# Mutational analysis of a minibinder against arsenate reductase

A methionine in a helical patch rich in charged residues marks the binding site on the target, arsenate reductase from Stagnihabitans tardus. All structures and outcomes here are computed predictions, not measurements.

Target sequence: MTILGLSTCDTTKLALKTLTQKGIEARLRDIRAEPLSDQEIDRIVMEFGDRAVNKQSTTYRSFSAFLRESEPEAQIKAQAAVMKRPVITDGTTWTLGWTPETEARWS

Starting 93-residue minibinder: SRAVEELRRKLRRQKEKLKEAVKRGEKKLGRLRLVVRVKPESSRMREQAIEEARRFAEELKRELPGYTVTFTEYPDYVVVHVNGQMVAGVRLN

Structure prediction before any mutation:
């Protein structure tokens, strides 16, 4: 099981801590250090659409007009910090964020 | 197979939705994105699902002249983009 996010993101760290405390093997992957592949970005967009992009973030607000009109794939590839975190997967199931529903799904 | 036949019907419907959206001048085709899960029980069923998505892409190429249509096959899913926008995904797991 892989937790995709930023190592500095509190919500991403909380997800890792919670799952580890439950004895569930999970690895945090910092997507700034290990960028998402095209296959992974396409999968995230297939699963979540533009919901995967945090349009309220300062990162998104700093985008040029061109990048703001681009597809979610291009936005995430350009600035990984614009993606909502965490994204959690075992290769089959993919979830977005850290909510009671997400925690129940992975526990 | 029932799952492949259902996929075929959904893709045919999706093609018609996309054609209508293009006629209306819709620029954000990705908002119409269709995702279908097909959990194939055999390699034959898997191949049939992939072929339905490929056929969908080929039909879009013919029926949306001037648009760039791409079909991308990954190990666990396939996707179709129109002018860089994902309009369909078929999840195989």
């Amino acid at each position: 099981m892989t937790i995709l996010g930023l190592s500095t993101c509190d919500t991403t760290k909380l997800a890792l801590k919670t799952l580890t405390q439950k004895g569930i093997e999970a690895r945090l992957r910092d997507i700034r250090a290990e960028p998402l592949s095209d296959q992974e970005i396409d999968r995230i967009v297939m699963e979540f659409g533009d919901r995967a992009v945090n349009k309220q973030s300062t990162t998104y607000r700093s985008f040029s007009a061109f990048l703001r009109e681009s597809e979610p794939e291009a936005q995430i590839k350009a600035q990984a910090a614009v993606m909502k975190r965490p994204v959690i997967t075992d290769g089959t199931t993919w979830t977005l964020g850290w909510t009671p529903e997400t925690e129940a799904r992975w526990s | 197979s029932r799952a492949v036949e259902e996929l075929r019907r959904k893709l045919r419907r999706q093609k018609e939705k996309l054609k209508e959206a293009v006629k209306r001048g819709e620029k954000k085709l990705g908002r119409l994105r269709l995702v279908v899960r097909v959990k194939p029980e055999s390699s034959r069923m898997r191949e049939q699902a992939i072929e339905e998505a490929r056929r969908f892409a080929e039909e879009l190429k013919r029926e949306l002249p001037g648009y760039t249509v791409t079909f991308t096959e990954y190990p666990d899913y396939v996707v179709v983009h129109v002018n860089g926008q994902m309009v369909a995904g078929v999840r195989l797991n």

The binder's Arg33, Val35, Tyr77 and Met86 surround this methionine, target Met46. The starting design is the first baseline, and every mutation is made in the binder.

## Arg33 to Tyr, Gly84 to Glu and Arg91 to Leu

Arg33 lies against target Met46 and hydrogen-bonds to its backbone, while Gly84 grazes target Glu71. Arg91 contacts the target's Arg43, Glu47 and Thr92. With the three mutations, the modelled interface deteriorates sharply.

Tyr33 shifts to target Val45, Gly49 and Asp50, Glu84 finds no partner, and Leu91 rests on target Arg43 and Met46. Binder Tyr74 also loses its hydrogen bond to target Asp42. No single mutation can be blamed.

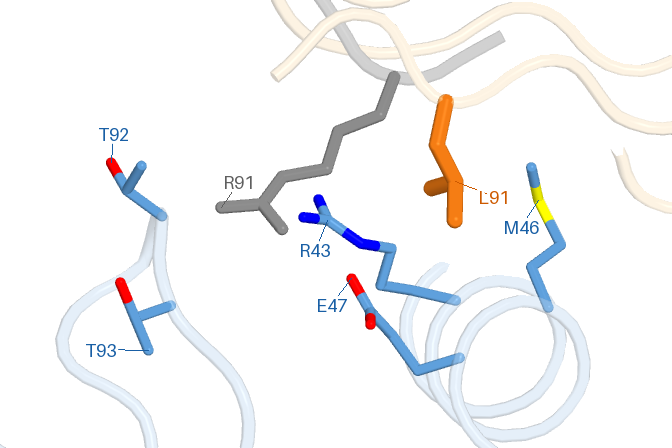
Arg91 to Leu near target Arg43, Met46 and Glu47, with the old side chain gray, the new one orange and target residues blue. Each close-up shows one of several predicted models, with close polar atoms joined by dashes; the text goes by what most predictions agree on, which may be fewer bonds.

## Tyr77 to Arg

Tyr77, on the third strand, covers target Gln39, Asp42, Arg43 and Met46 and hydrogen-bonds to the target backbone. Arginine is expected to reduce affinity greatly. The model cannot place this design reliably, perhaps because a positive charge now faces target Arg43.

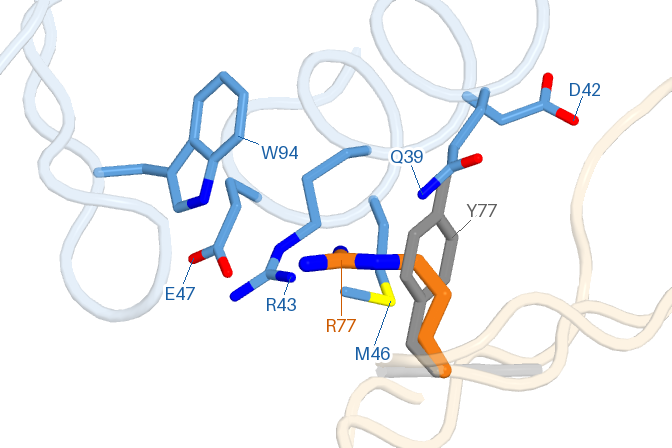
Tyr77 to Arg, laid onto the baseline pose, with target Gln39, Asp42, Arg43 and Met46.

## Arg33 to Tyr

Loop residue Arg33, which hydrogen-bonds to the backbone of target Met46, now changes alone. By the model, the design is far less likely to bind. Tyrosine still touches the methionine but loses the bond, suggesting that packing alone is insufficient here.

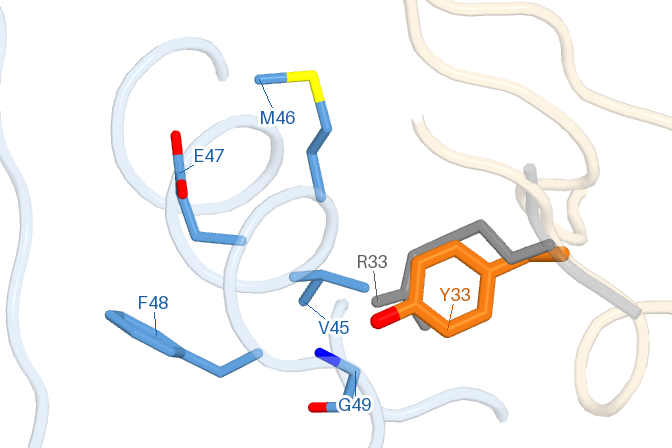
Arg33 to Tyr beside target Val45, Met46 and Glu47.

## Asp76 to Ala

Asp76 sits in a loop, in marginal contact with target Arg43. Alanine makes the modelled interface much worse. It has no stable target contact, and binder Tyr77 stops packing against target Gln39. The acid may offset nearby positive charge or help shape the loop.

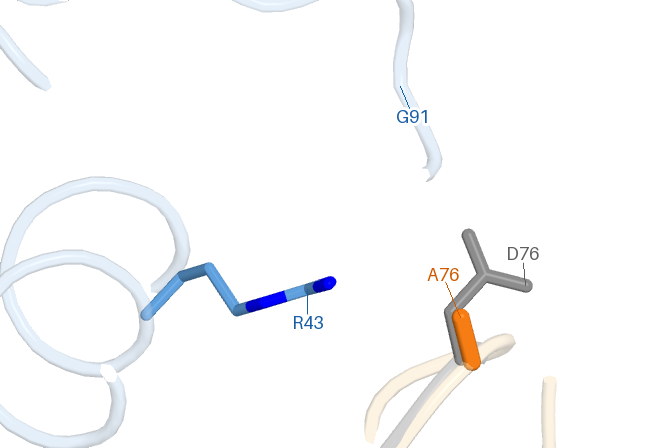
Asp76 to Ala with target Arg43 and Gly91.

## Arg33 to Gln

A shorter, neutral side chain replaces the arginine bonded to the backbone of target Met46. The mutation is expected to reduce affinity. Gln33 only brushes target Val45, Met46 and Gly49, so polarity without arginine's reach seems inadequate.

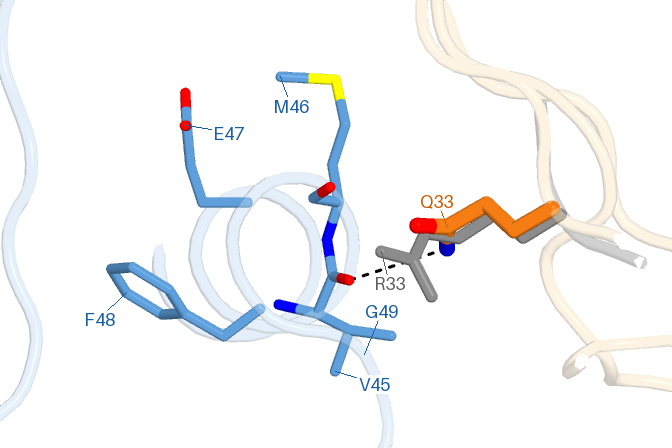
Arg33 to Gln near target Val45, Met46 and Gly49.

## Val90 to Ile

Val90, on the fourth strand, lightly touches target Met46. With isoleucine, the model finds binding less likely. The contact stays marginal, but binder Arg33 loses its backbone hydrogen bond to that methionine, so the extra bulk may act indirectly.

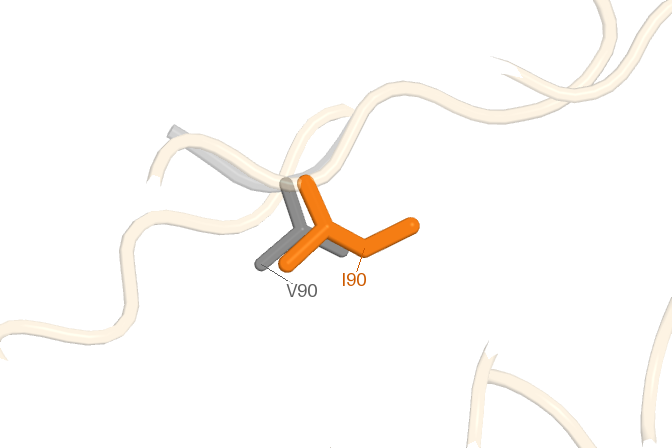
Val90 to Ile, with no target residue close enough to draw.

## Arg33 to Tyr, Tyr77 to Trp and Arg91 to His

Arg33 and Tyr77 both contact target Met46, and Arg91 forms a salt bridge with target Glu47. Predicted affinity falls steeply when all three change. No dependable pose emerges. Arg33 to Tyr is damaging alone and may suffice to explain this.

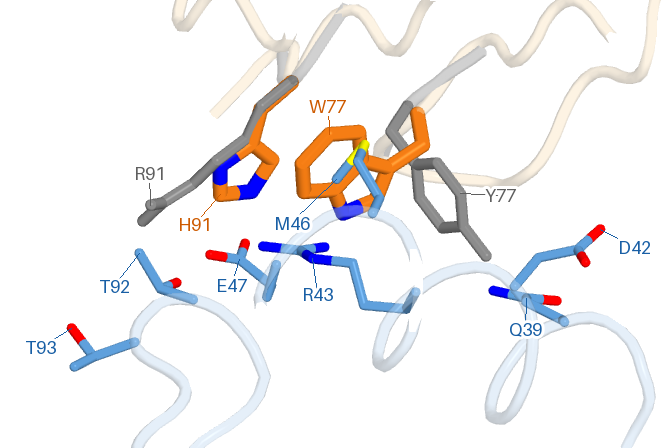
Tyr77 to Trp and Arg91 to His, laid onto the baseline pose, near target Arg43, Met46 and Glu47.

## Gly89 to Thr

Gly89, on the fourth strand, just reaches target Met46. Threonine leaves the design much less likely to bind, by the model. Its placement is uncertain, and one possibility is that the branched side chain takes space the methionine needs.

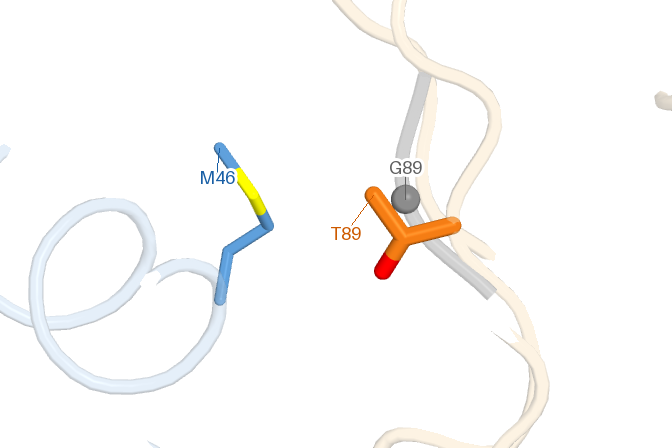
Gly89 to Thr beside target Met46.

## Lys28 to Met, Asp76 to Glu and Arg91 to Lys

Lys28 and Arg91 form salt bridges with target Glu69 and Glu47, respectively, and Asp76 grazes target Arg43. The modelled interface deteriorates in this design.

Met28 gives up its salt bridge, Lys91 keeps its own but remains near target Arg43, and Glu76 skims target Gly91. Binder Tyr77 and Gln85 also lose packing. Any of these changes could contribute.

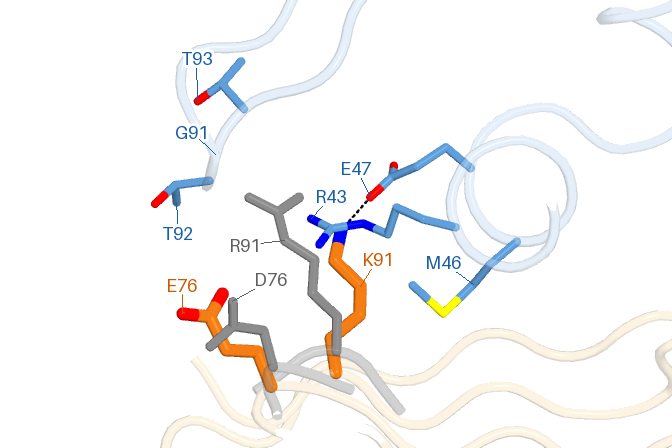
Arg91 to Lys and Asp76 to Glu with target Arg43, Glu47 and Gly91.

## Tyr74 to Phe, Pro75 to Leu and Asp76 to Gly

Tyr74, on the second strand, rests on target Gln39 and hydrogen-bonds to target Asp42. Pro75 and Asp76 lightly touch target Gln39 and Arg43, respectively. Together the mutations are expected to reduce affinity severely. The binding pose is unresolved, but losing the tyrosine hydroxyl and loosening the loop are plausible causes.

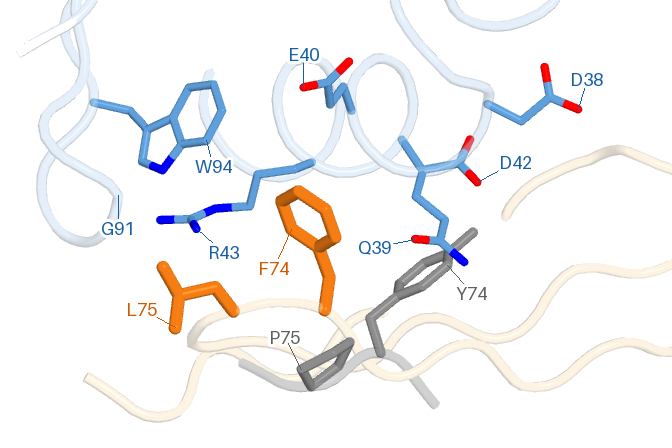
Tyr74 to Phe and Pro75 to Leu near target Gln39 and Asp42.

## Tyr74 to Leu, Arg91 to Tyr and Asn93 to Ser

The original residues make polar contacts with the target: Tyr74 with Asp42, Arg91 with Glu47 and Thr92, and Asn93 with Arg43 and Gly91. Binding becomes far less likely in the model. Without a trustworthy pose, the contacts cannot show which loss matters.

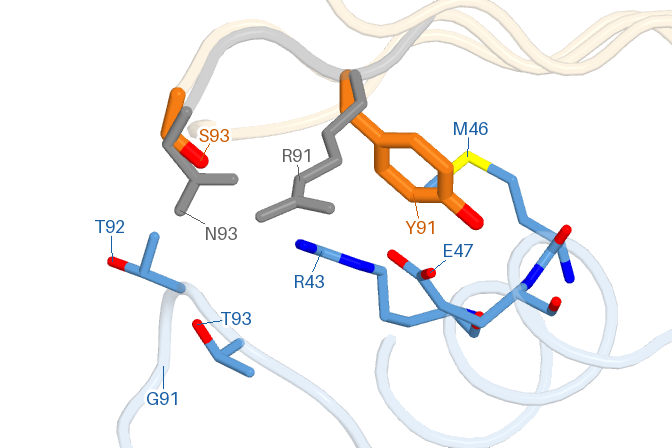
Arg91 to Tyr and Asn93 to Ser, laid onto the baseline pose, with target Arg43, Glu47 and Gly91.

## Lys28 to Tyr, Val35 to Trp and Pro75 to His

Lys28 pairs with target Glu69, Val35 on the first strand meets target Met46, and Pro75 brushes target Gln39. A large drop in affinity is predicted. The model settles on no clear arrangement. Tryptophan may crowd the methionine, although its effect is not isolated.

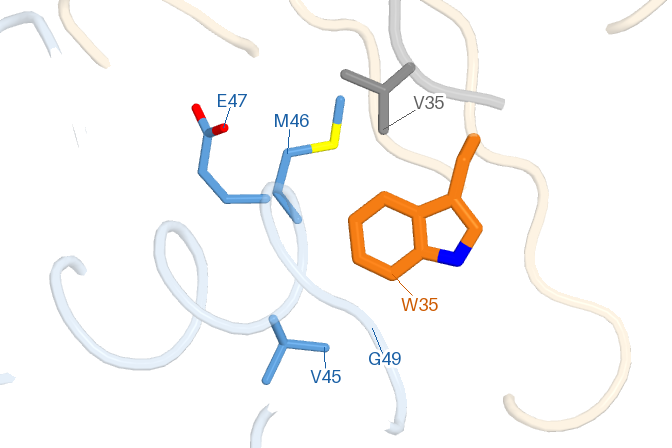
Val35 to Trp beside target Val45 and Met46.

## Arg91 to Ala

Arg91, on the fourth strand, pairs with target Glu47 and hydrogen-bonds to the backbone of target Thr92, while lying against the positively charged target Arg43. With alanine, the modelled interface improves, and this design becomes the baseline.

Ala91 hardly contacts target Arg43 or Met46. Relief of crowding or charge repulsion may outweigh the lost bonds, although binder Arg37 now lies near target Arg43. The earlier mutations at this position came with others, which may have masked any benefit.

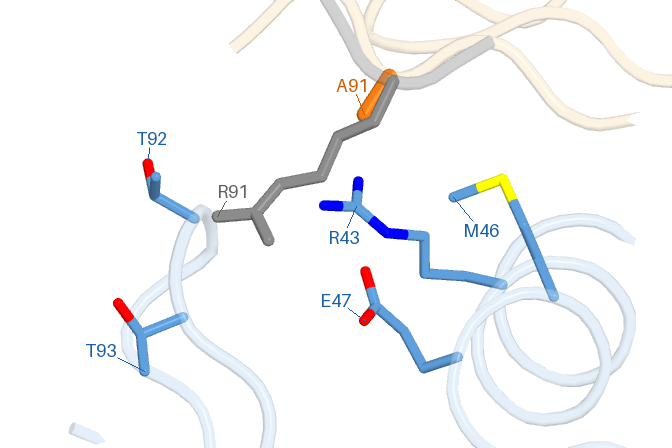
Arg91 to Ala with target Arg43, Met46 and Glu47.

## Tyr77 to Met

Tyr77 spans target Gln39, Asp42, Arg43 and Met46, hydrogen-bonding to the backbone of Gln39 and Arg43. Methionine is expected to enhance affinity and joins Ala91 in the baseline.

Met77 keeps the packing without the hydrogen bonds. Binder Asp76 gains a hydrogen bond to target Gln39 and a salt bridge with target Arg43. A flexible, uncharged side chain probably lets the adjacent loop settle against the helix.

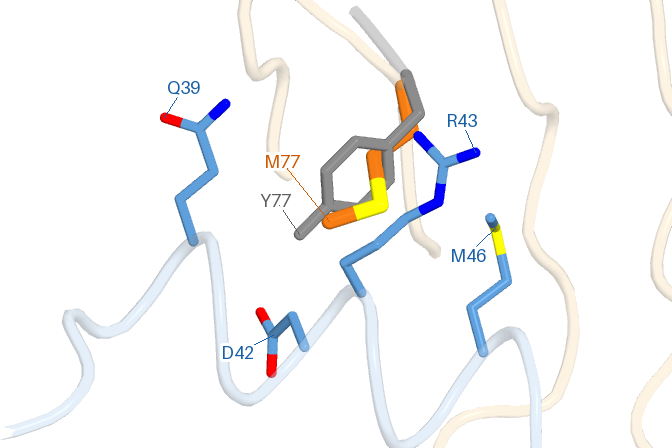
Tyr77 to Met among target Gln39, Asp42, Arg43 and Met46.

## Arg33 to Glu, Val35 to Ala and Asp76 to Tyr

In this baseline, Arg33 bonds to the backbone of target Val45 and Met46, Val35 touches that methionine, and Asp76 engages target Gln39 and Arg43. The model rates the new design far less likely to bind and cannot position it reliably. Glutamate cannot donate arginine's hydrogen bonds, alanine offers less surface and tyrosine lacks the negative charge, so each may contribute.

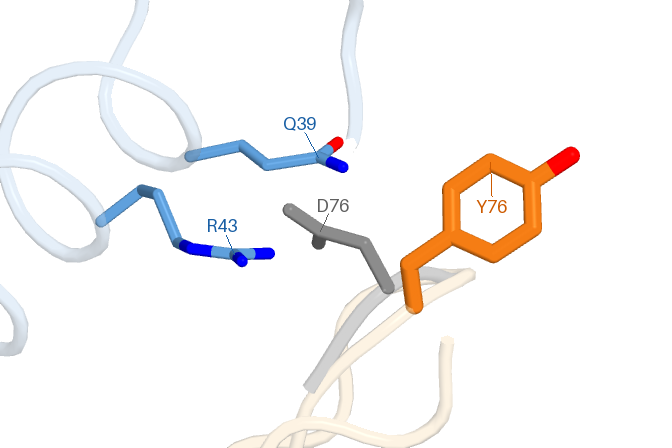
Asp76 to Tyr, laid onto the baseline pose, with target Gln39 and Arg43.

## Asn93 to Leu

The terminal Asn93 hydrogen-bonds to target Arg43 and the backbone of target Gly91. Leucine lowers the predicted affinity. It only grazes target Thr92, and the missing amide bonds are the likely cause.

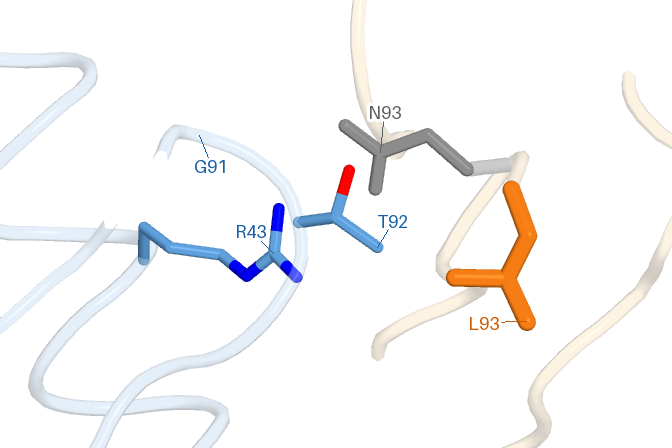
Asn93 to Leu near target Arg43, Gly91 and Thr92.

## Arg2 to Lys

Arg2, in the first helix, makes no lasting target contact. The modelled interface is essentially unchanged by lysine, and the mutation is not kept. Lys2 also lacks a target partner, which probably explains the neutral result.

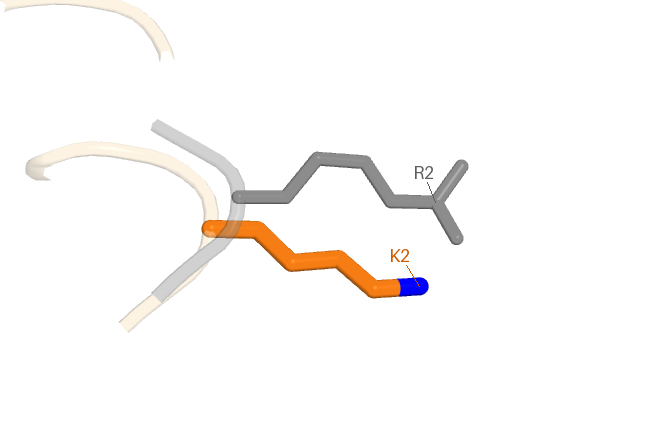
Arg2 to Lys, with no target residue near enough to show.

## Gln14 to Lys, Pro75 to Asp and His81 to Arg

Gln14 in the first helix has no stable target contact, Pro75 brushes target Gln39, and His81 on the third strand hydrogen-bonds to target Glu73. This design is more likely to bind, by the model, and all three mutations are kept.

Arg81 forms salt bridges with target Asp42 and Glu73, whereas Lys14 and Asp75 add no contacts. Binder Arg33 loses its packing against target Met46 but gains a bond to the backbone of target Glu47, and the backbone of binder Asp76 bonds to target Arg43. The new salt bridges are a plausible explanation, but no design separates the three mutations.

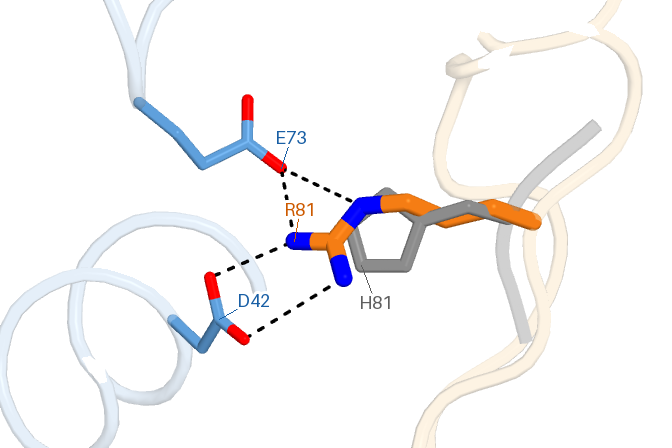
His81 to Arg with target Asp42 and Glu73.

## The final design and what the target favors

The best design carries Gln14 to Lys, Pro75 to Asp, Tyr77 to Met, His81 to Arg and Arg91 to Ala. The model predicts its interface with confidence and rates it far more likely to bind than the start.

Final sequence: SRAVEELRRKLRRKKEKLKEAVKRGEKKLGRLRLVVRVKPESSRMREQAIEEARRFAEELKRELPGYTVTFTEYDDMVVVRVNGQMVAGVALN

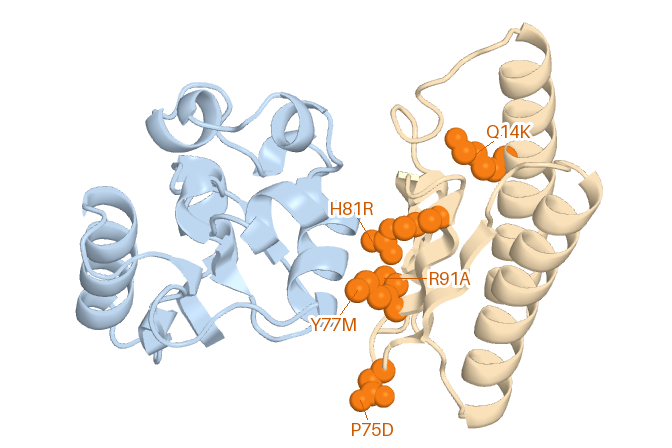
The final complex, with the target pale blue, the binder pale orange and side chains that differ from the start as orange spheres.

The predictions favor a binder that surrounds target Met46 with nonpolar side chains, here Val35, Met77 and Met86, and borders them with matched polar groups. Binder position 33 suits a long hydrogen-bond donor, arginine, reaching the target backbone from Val45 to Glu47. Target Arg43 is met by an acid at binder position 76 and an amide at 93. Binder Tyr74 hydrogen-bonds to target Asp42, and the long, positive Arg81 bridges that acid and target Glu73.

The predictions also favor keeping binder positions 89 and 91 small. They disfavor arginine at 77 or 91, both close to target Arg43, extra bulk at 90, and mutations that strip the polar contacts from 33, 76 or 93.